Side-chain changes in a nanobody against a Thioclava DUF6455 protein

The starting design was a 121-residue nanobody that set all three of its binding loops, the CDRs, against a charged, largely helical patch of a DUF6455 domain-containing protein from Thioclava. All structures and binding effects described here were computed, not measured.

Target sequence: MCAAKNLNRHAAMMNRMAQLMGADLSAEMAQGRLSGEGWKDALIRCTECTDPEACVVWLSERDPAQAPAEAPPSYCENRLMMSRLREAARARTEGVE

Starting nanobody: QVQLQESGGGLVQAGGSLRLSCTYSGQISGGSSLGWFRQAPGKERETVATIGVAYGSTQYADAVKGRFTISRDNAKDTVYLEMNSLKPEDTAVYYCASGRGYLDSRYNINWGQGTQVTVSS

Structure prediction before any mutation:
């Protein structure tokens, strides 16, 4: 049985993952690109992750201030959302030329 | 294992409307999604719309935004796709689907049998 779901831990992991994709989830919500339902569904998906300890290590090995990661880990339950955030961030930097 | 059955397909004039239904049975986790995909002849199957099981967040392909609406009736175990302002390029076999996350085609997805939608010009 999973210990009582640590929602705060998973929310922090999601925020950190988004930062590594070059995005800020609070800004996404403020701009209407991520709904409250979208955030809540993503949180539930994160709590169903099969490898949260690997995710913690993956996040700890990376610094969003250096450069965005190219993609989320393949096991991430929110990889579609995170990949879209990465693509949007890349488009902002590459499309401004 | 989730079983899916589509209905509501047919022939419709351009500019018309159609509603697809999909009844589902079996265990579906809160972190799963339900959705609609379509496949036109000679093309790859593509995502049309998805809905999150726990909180009902929706996603749409750019080509259908503003024209199509996905919804779910949990009491009837049914997901719907309301299609408005239909165009000939919407012609395809439409599939209901369920699976983990956002229904990534790289992972195991439970598929329905498909229902044909044909939009005449």
């Amino acid at each position: 049985m999973c210990a009582a779901k640590n929602l705060n831990r998973h929310a922090a992991m999601m925020n950190r993952m988004a930062q590594l994709m070059g995005a800020d989830l609070s800004a996404e919500m403020a701009q209407g690109r991520l709904s409250g339902e979208g955030w809540k569904d993503a949180l539930i998906r994160c709590t169903e992750c099969t490898d949260p300890e690997a995710c913690v290590v993956w996040l700890s090995e990376r610094d969003p201030a250096q450069a965005p990661a190219e993609a989320p880990p393949s096991y991430c339950e929110n990889r579609l959302m995170m990949s879209r955030l990465r693509e949007a961030a890349r488009a902002r930097t590459e499309g401004v030329e | 294992q989730v079983q899916l059955q589509e209905s509501g397909g047919g022939l419709v004039q351009a500019g018309g409307s159609l509603r697809l239904s999909c009844t589902y049975s079996g265990q579906i986790s809160g972190g799963s999604s339900l959705g609609w995909f379509r496949q036109a002849p000679g093309k790859e199957r593509e995502t049309v719309a998805t809905i999150g099981v726990a909180y009902g967040s929706t996603q749409y392909a750019d080509a259908v935004k503003g024209r199509f609406t996905i919804s779910r009736d949990n009491a009837k175990d049914t997901v719907y796709l309301e299609m408005n302002s239909l165009k000939p390029e919407d012609t395809a076999v439409y599939y209901c689907a369920s699976g983990r996350g956002y229904l990534d085609s790289r992972y195991n997805i439970n598929w329905g049998q498909g229902t044909q939608v044909t939009v005449s010009s």

Numbering runs sequentially along each chain, not by an antibody scheme. In CDR1, Ser29 and the Gly31 backbone hydrogen-bonded to target Glu48, and Ser33 to target Arg45. CDR2 residues Ala54 to Ser57 lay along the target helix bearing Asp41 and Ile44. In CDR3, Arg100 and Asp104 formed salt bridges with target Glu77 and Arg79, respectively.

The first variant, Ser57Thr/Tyr107Phe, was expected to weaken the complex. Ser57 had rested against target Glu37 and hydrogen-bonded to target Asp41, while Tyr107 only grazed target Arg79. Threonine's extra methyl may have crowded the helix, but the variant could not be placed reliably.

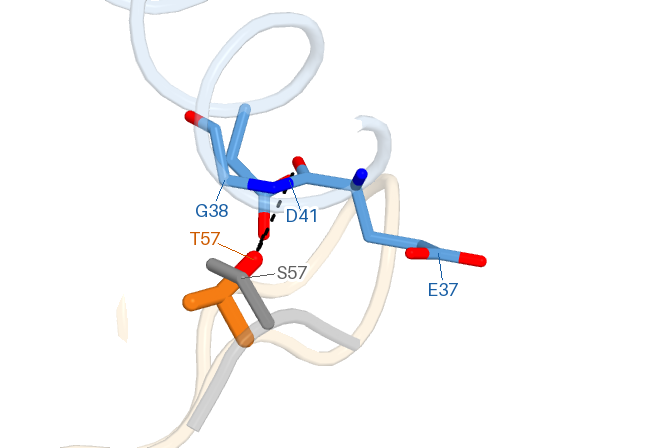
Ser57Thr beside target Glu37 and Asp41, with the old side chain gray, the new one orange and target residues blue. The close-ups each come from a single predicted structure, whose polar contacts are dashed; the text counts only contacts that most of the models share.

For Gly31Tyr/Gly101Arg, the predicted result was a large loss of binding relative to the parent sequence, meaning the best design so far. The glycine backbones had bonded to target Glu48 and Arg45, respectively. No dependable pose emerged, perhaps because such close approaches left little room for large side chains.

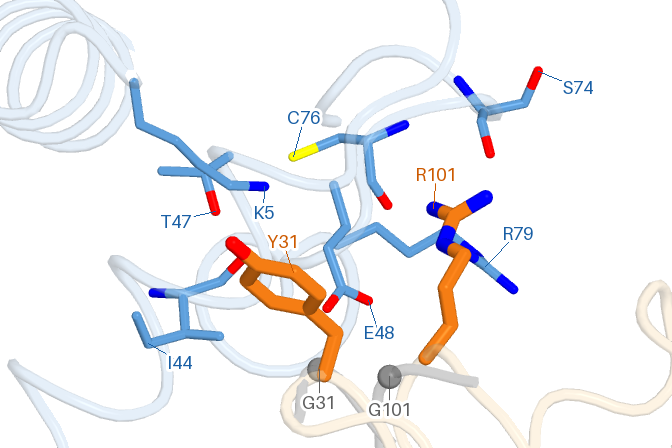
Gly31Tyr/Gly101Arg overlaid on the parent pose, near target Ile44, Glu48 and Arg79.

Against the parent sequence, Ser29Ala/Asp104Trp was computed to bind far more weakly. Alanine removed the hydroxyl that bonded to target Glu48, and tryptophan removed the charge that paired with target Arg79. Either loss could have mattered, and the new arrangement was uncertain.

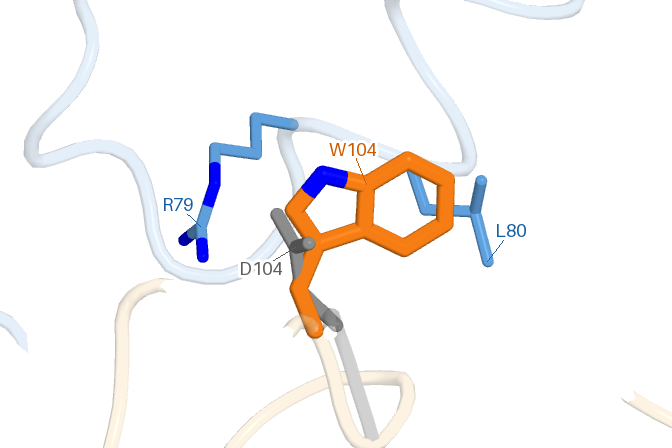
Asp104Trp overlaid on the parent pose, near target Arg79 and Leu80.

Once Tyr55Phe/Tyr107His was made, predicted binding stayed about the same. Phenylalanine kept tyrosine's fit against target Glu37, Lys40, Asp41 and Ile44, suggesting that the ring mattered more than the hydroxyl. His107 gained a hydrogen bond to target Glu77, while binder Tyr102 lost touch with target Met81. The starting design remained the parent.

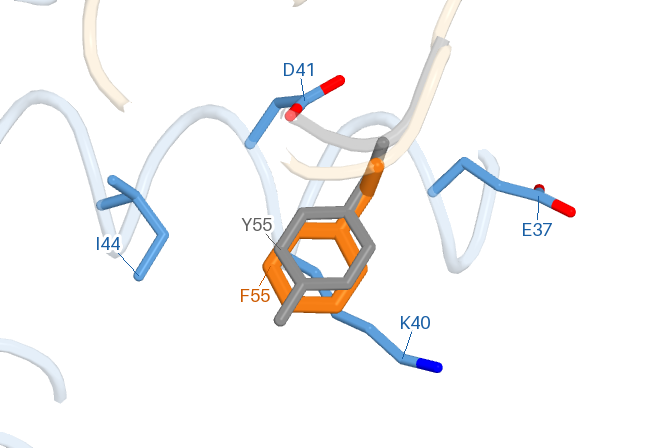
Tyr55Phe among target Glu37, Lys40, Asp41 and Ile44.

Adding Gly101Asp/Tyr102Asp was predicted to tighten binding. Position 101 traded its backbone bond to target Arg45 for contact with the target's Glu77 to Arg79 stretch and hydrogen bonds to the backbone of target Arg79 and Leu80. Backbone amides are good partners for a carboxylate, which may explain the gain. Asp102 kept little of tyrosine's broad packing, and binder Ser33 and Gln59 lost their bonds to target Arg45 and Arg84. Both changes entered the parent sequence, their separate contributions unknown.

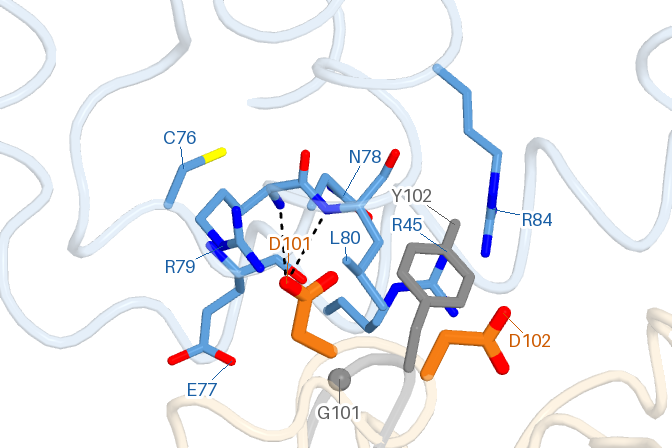
Gly101Asp/Tyr102Asp with target Arg45, Glu77, Asn78, Arg79 and Leu80.

The sequence containing Gly52Lys/Tyr55Phe was modelled as binding far more loosely than this new parent. Gly52 had just brushed target Asp41. Lysine might seem a good match for that acid, but no clear pose formed. Since Phe55 had been tolerated earlier, crowding at position 52 was the likelier cause.

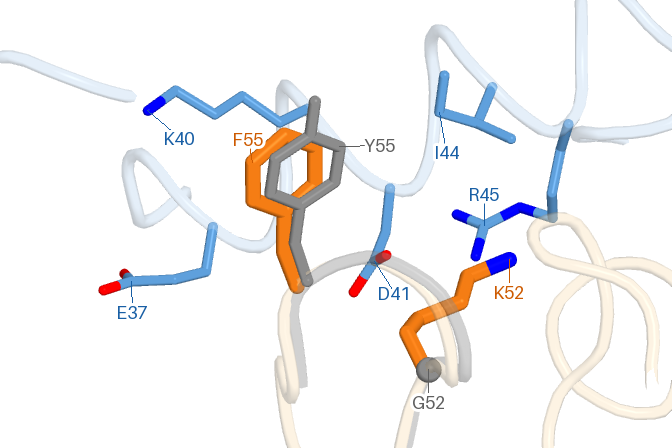
Gly52Lys/Tyr55Phe overlaid on the parent pose, near target Asp41, Ile44 and Arg45.

Tyr55Asn/Asp101Arg was expected to weaken the complex greatly. It removed the ring lying on the target helix and put a positive charge where aspartate had bonded beside target Arg79. Lost packing and repulsion were both plausible, though the variant's placement was unresolved.

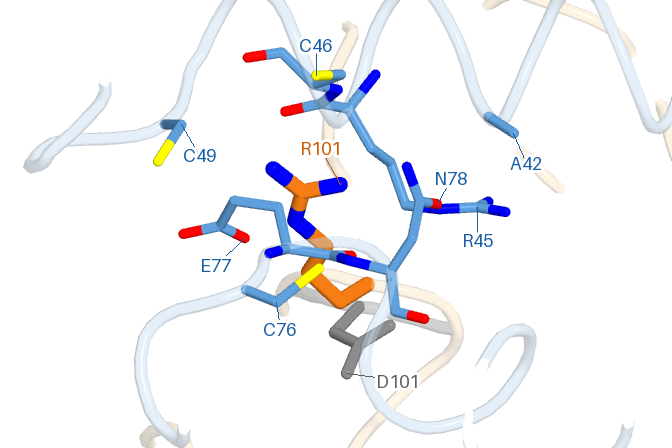
Asp101Arg overlaid on the parent pose, near target Arg45, Glu77 and Asn78.

For Ser29Glu/Gly52Asn, the computed result was a large loss of binding. Glutamate replaced a hydrogen-bond partner of target Glu48 with a like charge, and asparagine added bulk near target Asp41. With no reliable structure, either remained a suspect.

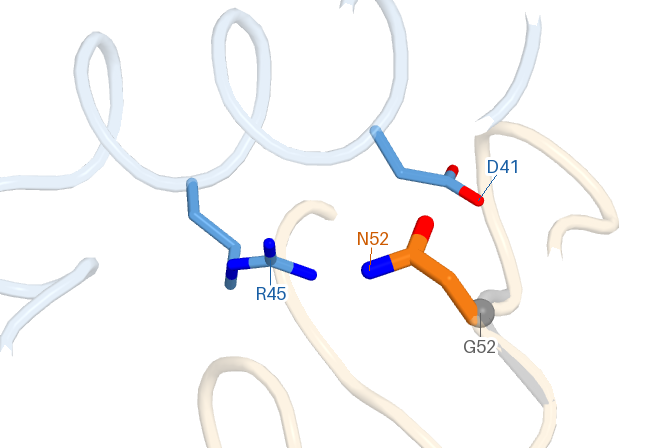
Gly52Asn overlaid on the parent pose, near target Asp41 and Arg45.

Compared with the parent sequence, Arg106Pro/Tyr107Phe was predicted to bind more weakly. Arg106 had bonded to the backbone of target Ser74 and leaned on target Arg79 despite their like charges, while Tyr107 skimmed target Ser74 to Glu77. Neither replacement held a lasting contact. Binder Asp101 exchanged its bond to the target Arg79 backbone for a salt bridge with that residue, and gained a bond to target Glu77 while leaving target Asn78. These mixed shifts did not clearly explain the loss.

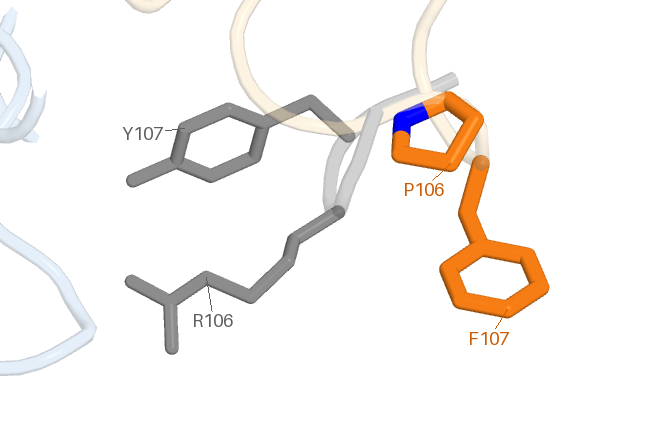
Arg106Pro/Tyr107Phe, with the old binder overlaid on the new pose and no target residue close enough to draw.

Once Tyr55Lys/Tyr107Met was made, the modelled interaction was severely undermined. Lysine could in principle pair with target Glu37 or Asp41, but a flexible chain probably could not replace the ring's flat packing surface. No pose was dependable, and a cost from Met107 could not be excluded.

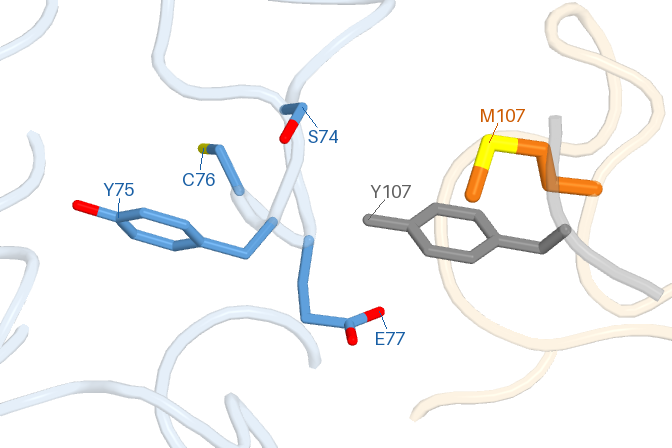
Tyr107Met overlaid on the parent pose, near target Ser74 to Glu77.

Adding Tyr55Arg/Tyr107His was expected to make binding far weaker. The binder again found no settled position. His107 had been tolerated alongside Phe55, which pointed to arginine: the helix around target Asp41 seemed to prefer an aromatic face to an opposite charge.

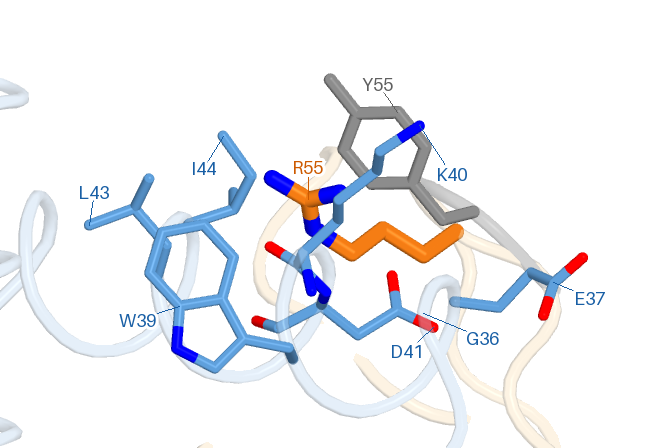
Tyr55Arg overlaid on the parent pose, near target Glu37, Lys40, Asp41 and Ile44.

The sequence containing Tyr55Lys/Arg100Ala was predicted to bind far more loosely. It gave up both the ring on the target helix and the salt bridge to target Glu77, and could not be positioned with confidence. Lys55 had already accompanied a large loss, so the cost of Ala100 was unclear.

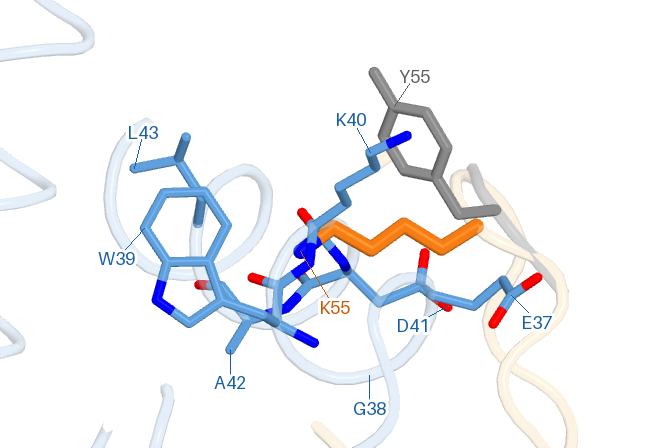
Tyr55Lys overlaid on the parent pose, near target Glu37, Lys40 and Asp41.

Tyr55Phe/Ser105Asp was expected to weaken the complex. Phe55 preserved the helix contacts, and Asp105 formed a salt bridge to target Arg79 where serine had no regular partner. The contacts did not explain the loss, a reminder that an added salt bridge need not improve a design.

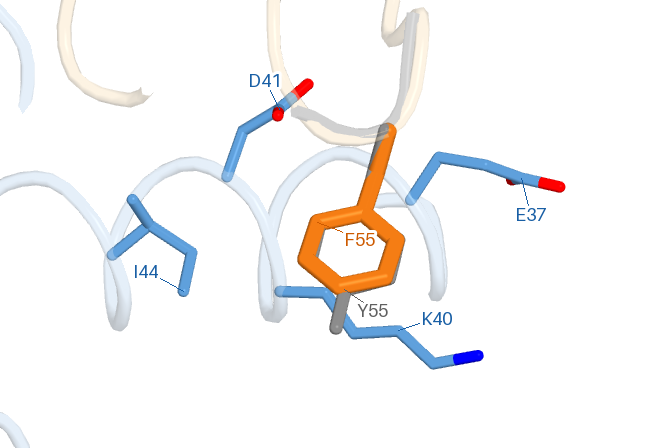
Tyr55Phe beside target Glu37, Lys40, Asp41 and Ile44.

For Ser29Glu/Gly31Ala, the prediction was a large loss of binding. Both original residues had hydrogen-bonded to target Glu48. Glutamate may have repelled that acid, and even a methyl at position 31 may have disturbed the loop, though no trustworthy pose was available to check.

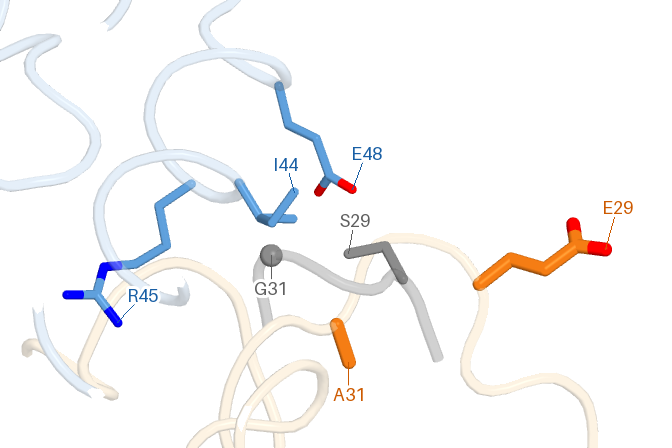
Ser29Glu/Gly31Ala overlaid on the parent pose, near target Ile44, Arg45 and Glu48.

Against the parent sequence, Gly56Tyr/Tyr107Asn was computed to be roughly equivalent, and it was not carried forward. Tyr56 kept glycine's backbone bond to target Asp41, and Asn107 only grazed target Arg79. A backbone contact can evidently survive a large side chain, presumably when there is room for it.

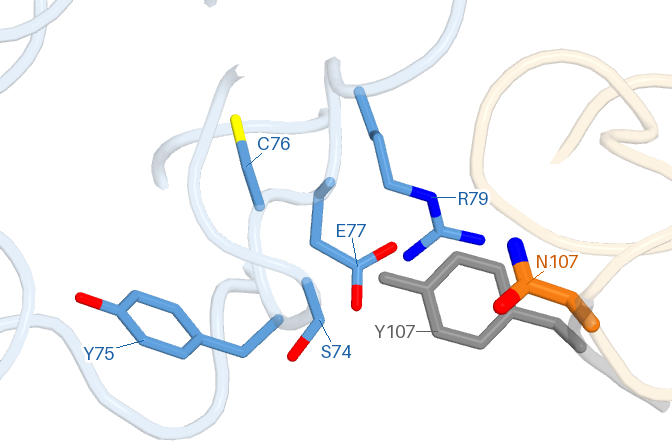
Tyr107Asn with target Ser74 to Glu77 and Arg79.

Once Ala54Asn/Ser57Tyr was made, the predicted interaction was greatly weakened. Ala54 had offered a small nonpolar surface to target Ile44, and Ser57 had bonded closely to target Asp41. Larger residues probably suited this snug stretch poorly, and the binder's placement became uncertain.

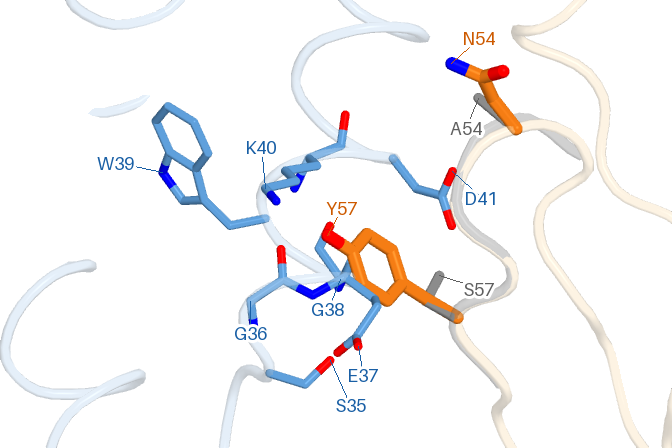
Ala54Asn/Ser57Tyr overlaid on the parent pose, near target Ser35 to Asp41.

Adding Gly52Ser/Arg106Glu was expected to make binding much weaker. Glutamate might have relieved the repulsion between binder Arg106 and target Arg79, yet no convincing pose appeared. Every replacement of Gly52 had accompanied a large loss, suggesting that even serine was unwelcome there, although none was tested alone.

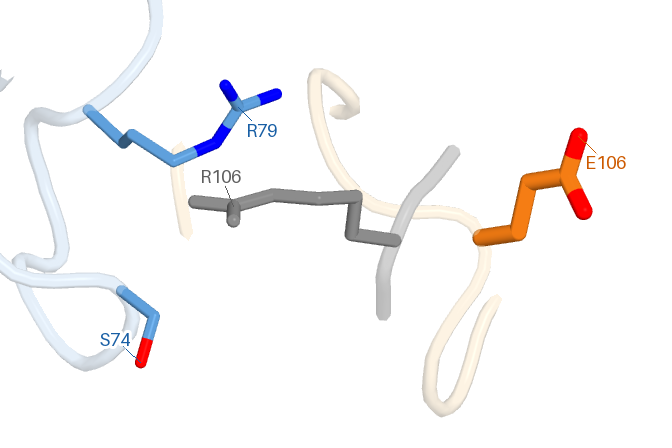
Arg106Glu overlaid on the parent pose, near target Ser74 and Arg79.

The sequence containing Arg106Pro/Tyr107His was predicted to bind more tightly, and both changes were kept. Proline removed the like charge beside target Arg79, binder Asp101 formed a salt bridge with that arginine, and binder Arg100 settled against target Glu48. However, the weaker Arg106Pro/Tyr107Phe variant had shared the proline and the salt bridge. The difference therefore lay in histidine versus phenylalanine, perhaps indirectly through loop shape, since neither touched the target consistently.

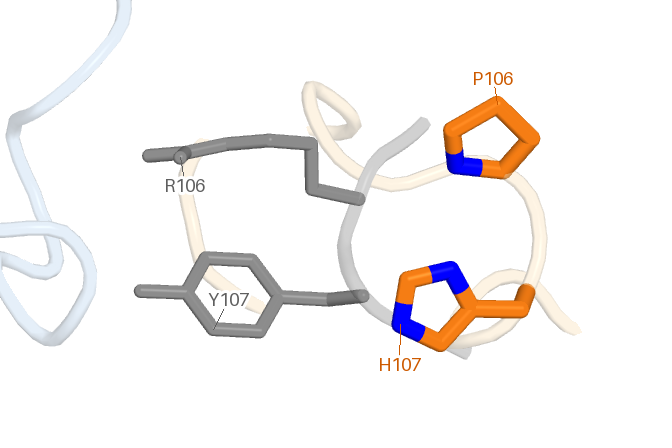
Arg106Pro/Tyr107His, with the old binder overlaid on the new pose and no target residue close enough to draw.

The best design thus carried Gly101Asp/Tyr102Asp/Arg106Pro/Tyr107His. It was predicted to bind far better than the start, with a confidently modelled interface.

Final nanobody: QVQLQESGGGLVQAGGSLRLSCTYSGQISGGSSLGWFRQAPGKERETVATIGVAYGSTQYADAVKGRFTISRDNAKDTVYLEMNSLKPEDTAVYYCASGRDDLDSPHNINWGQGTQVTVSS

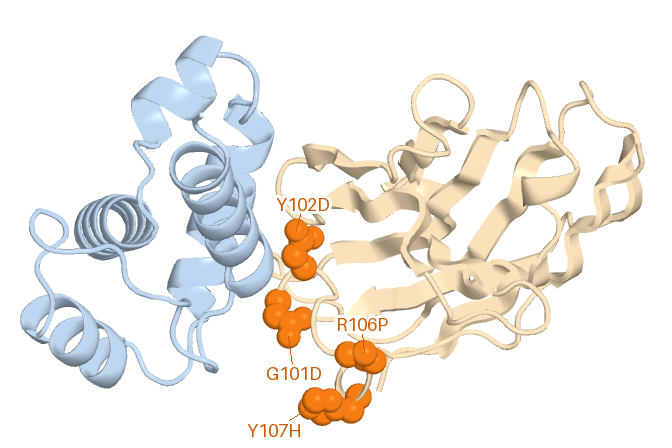
The whole final complex, with the target pale blue, the binder pale orange and side chains that differ from the start as orange spheres.

Along the target helix, the predictions favored an aromatic ring at binder position 55, surrounded by small residues: Gly52, Ala54 against target Ile44, and Ser57 bonding to target Asp41. Position 56 tolerated bulk. At target Glu48, they favored keeping the binder's Ser29 hydroxyl and Gly31.

In CDR3, they favored matched charges: Arg100 for target Glu48 and Glu77, Asp101 and Asp104 for target Arg79, and Asp102 against target Arg45. Binder Ser105 also bonded to target Arg79, and Pro106 was favorable with His107 but not with Phe107. Although changes always came in pairs, the predictions argued against a positive charge at binder position 55 or 101, an acid at 29, and added bulk at 31, 52 or 57.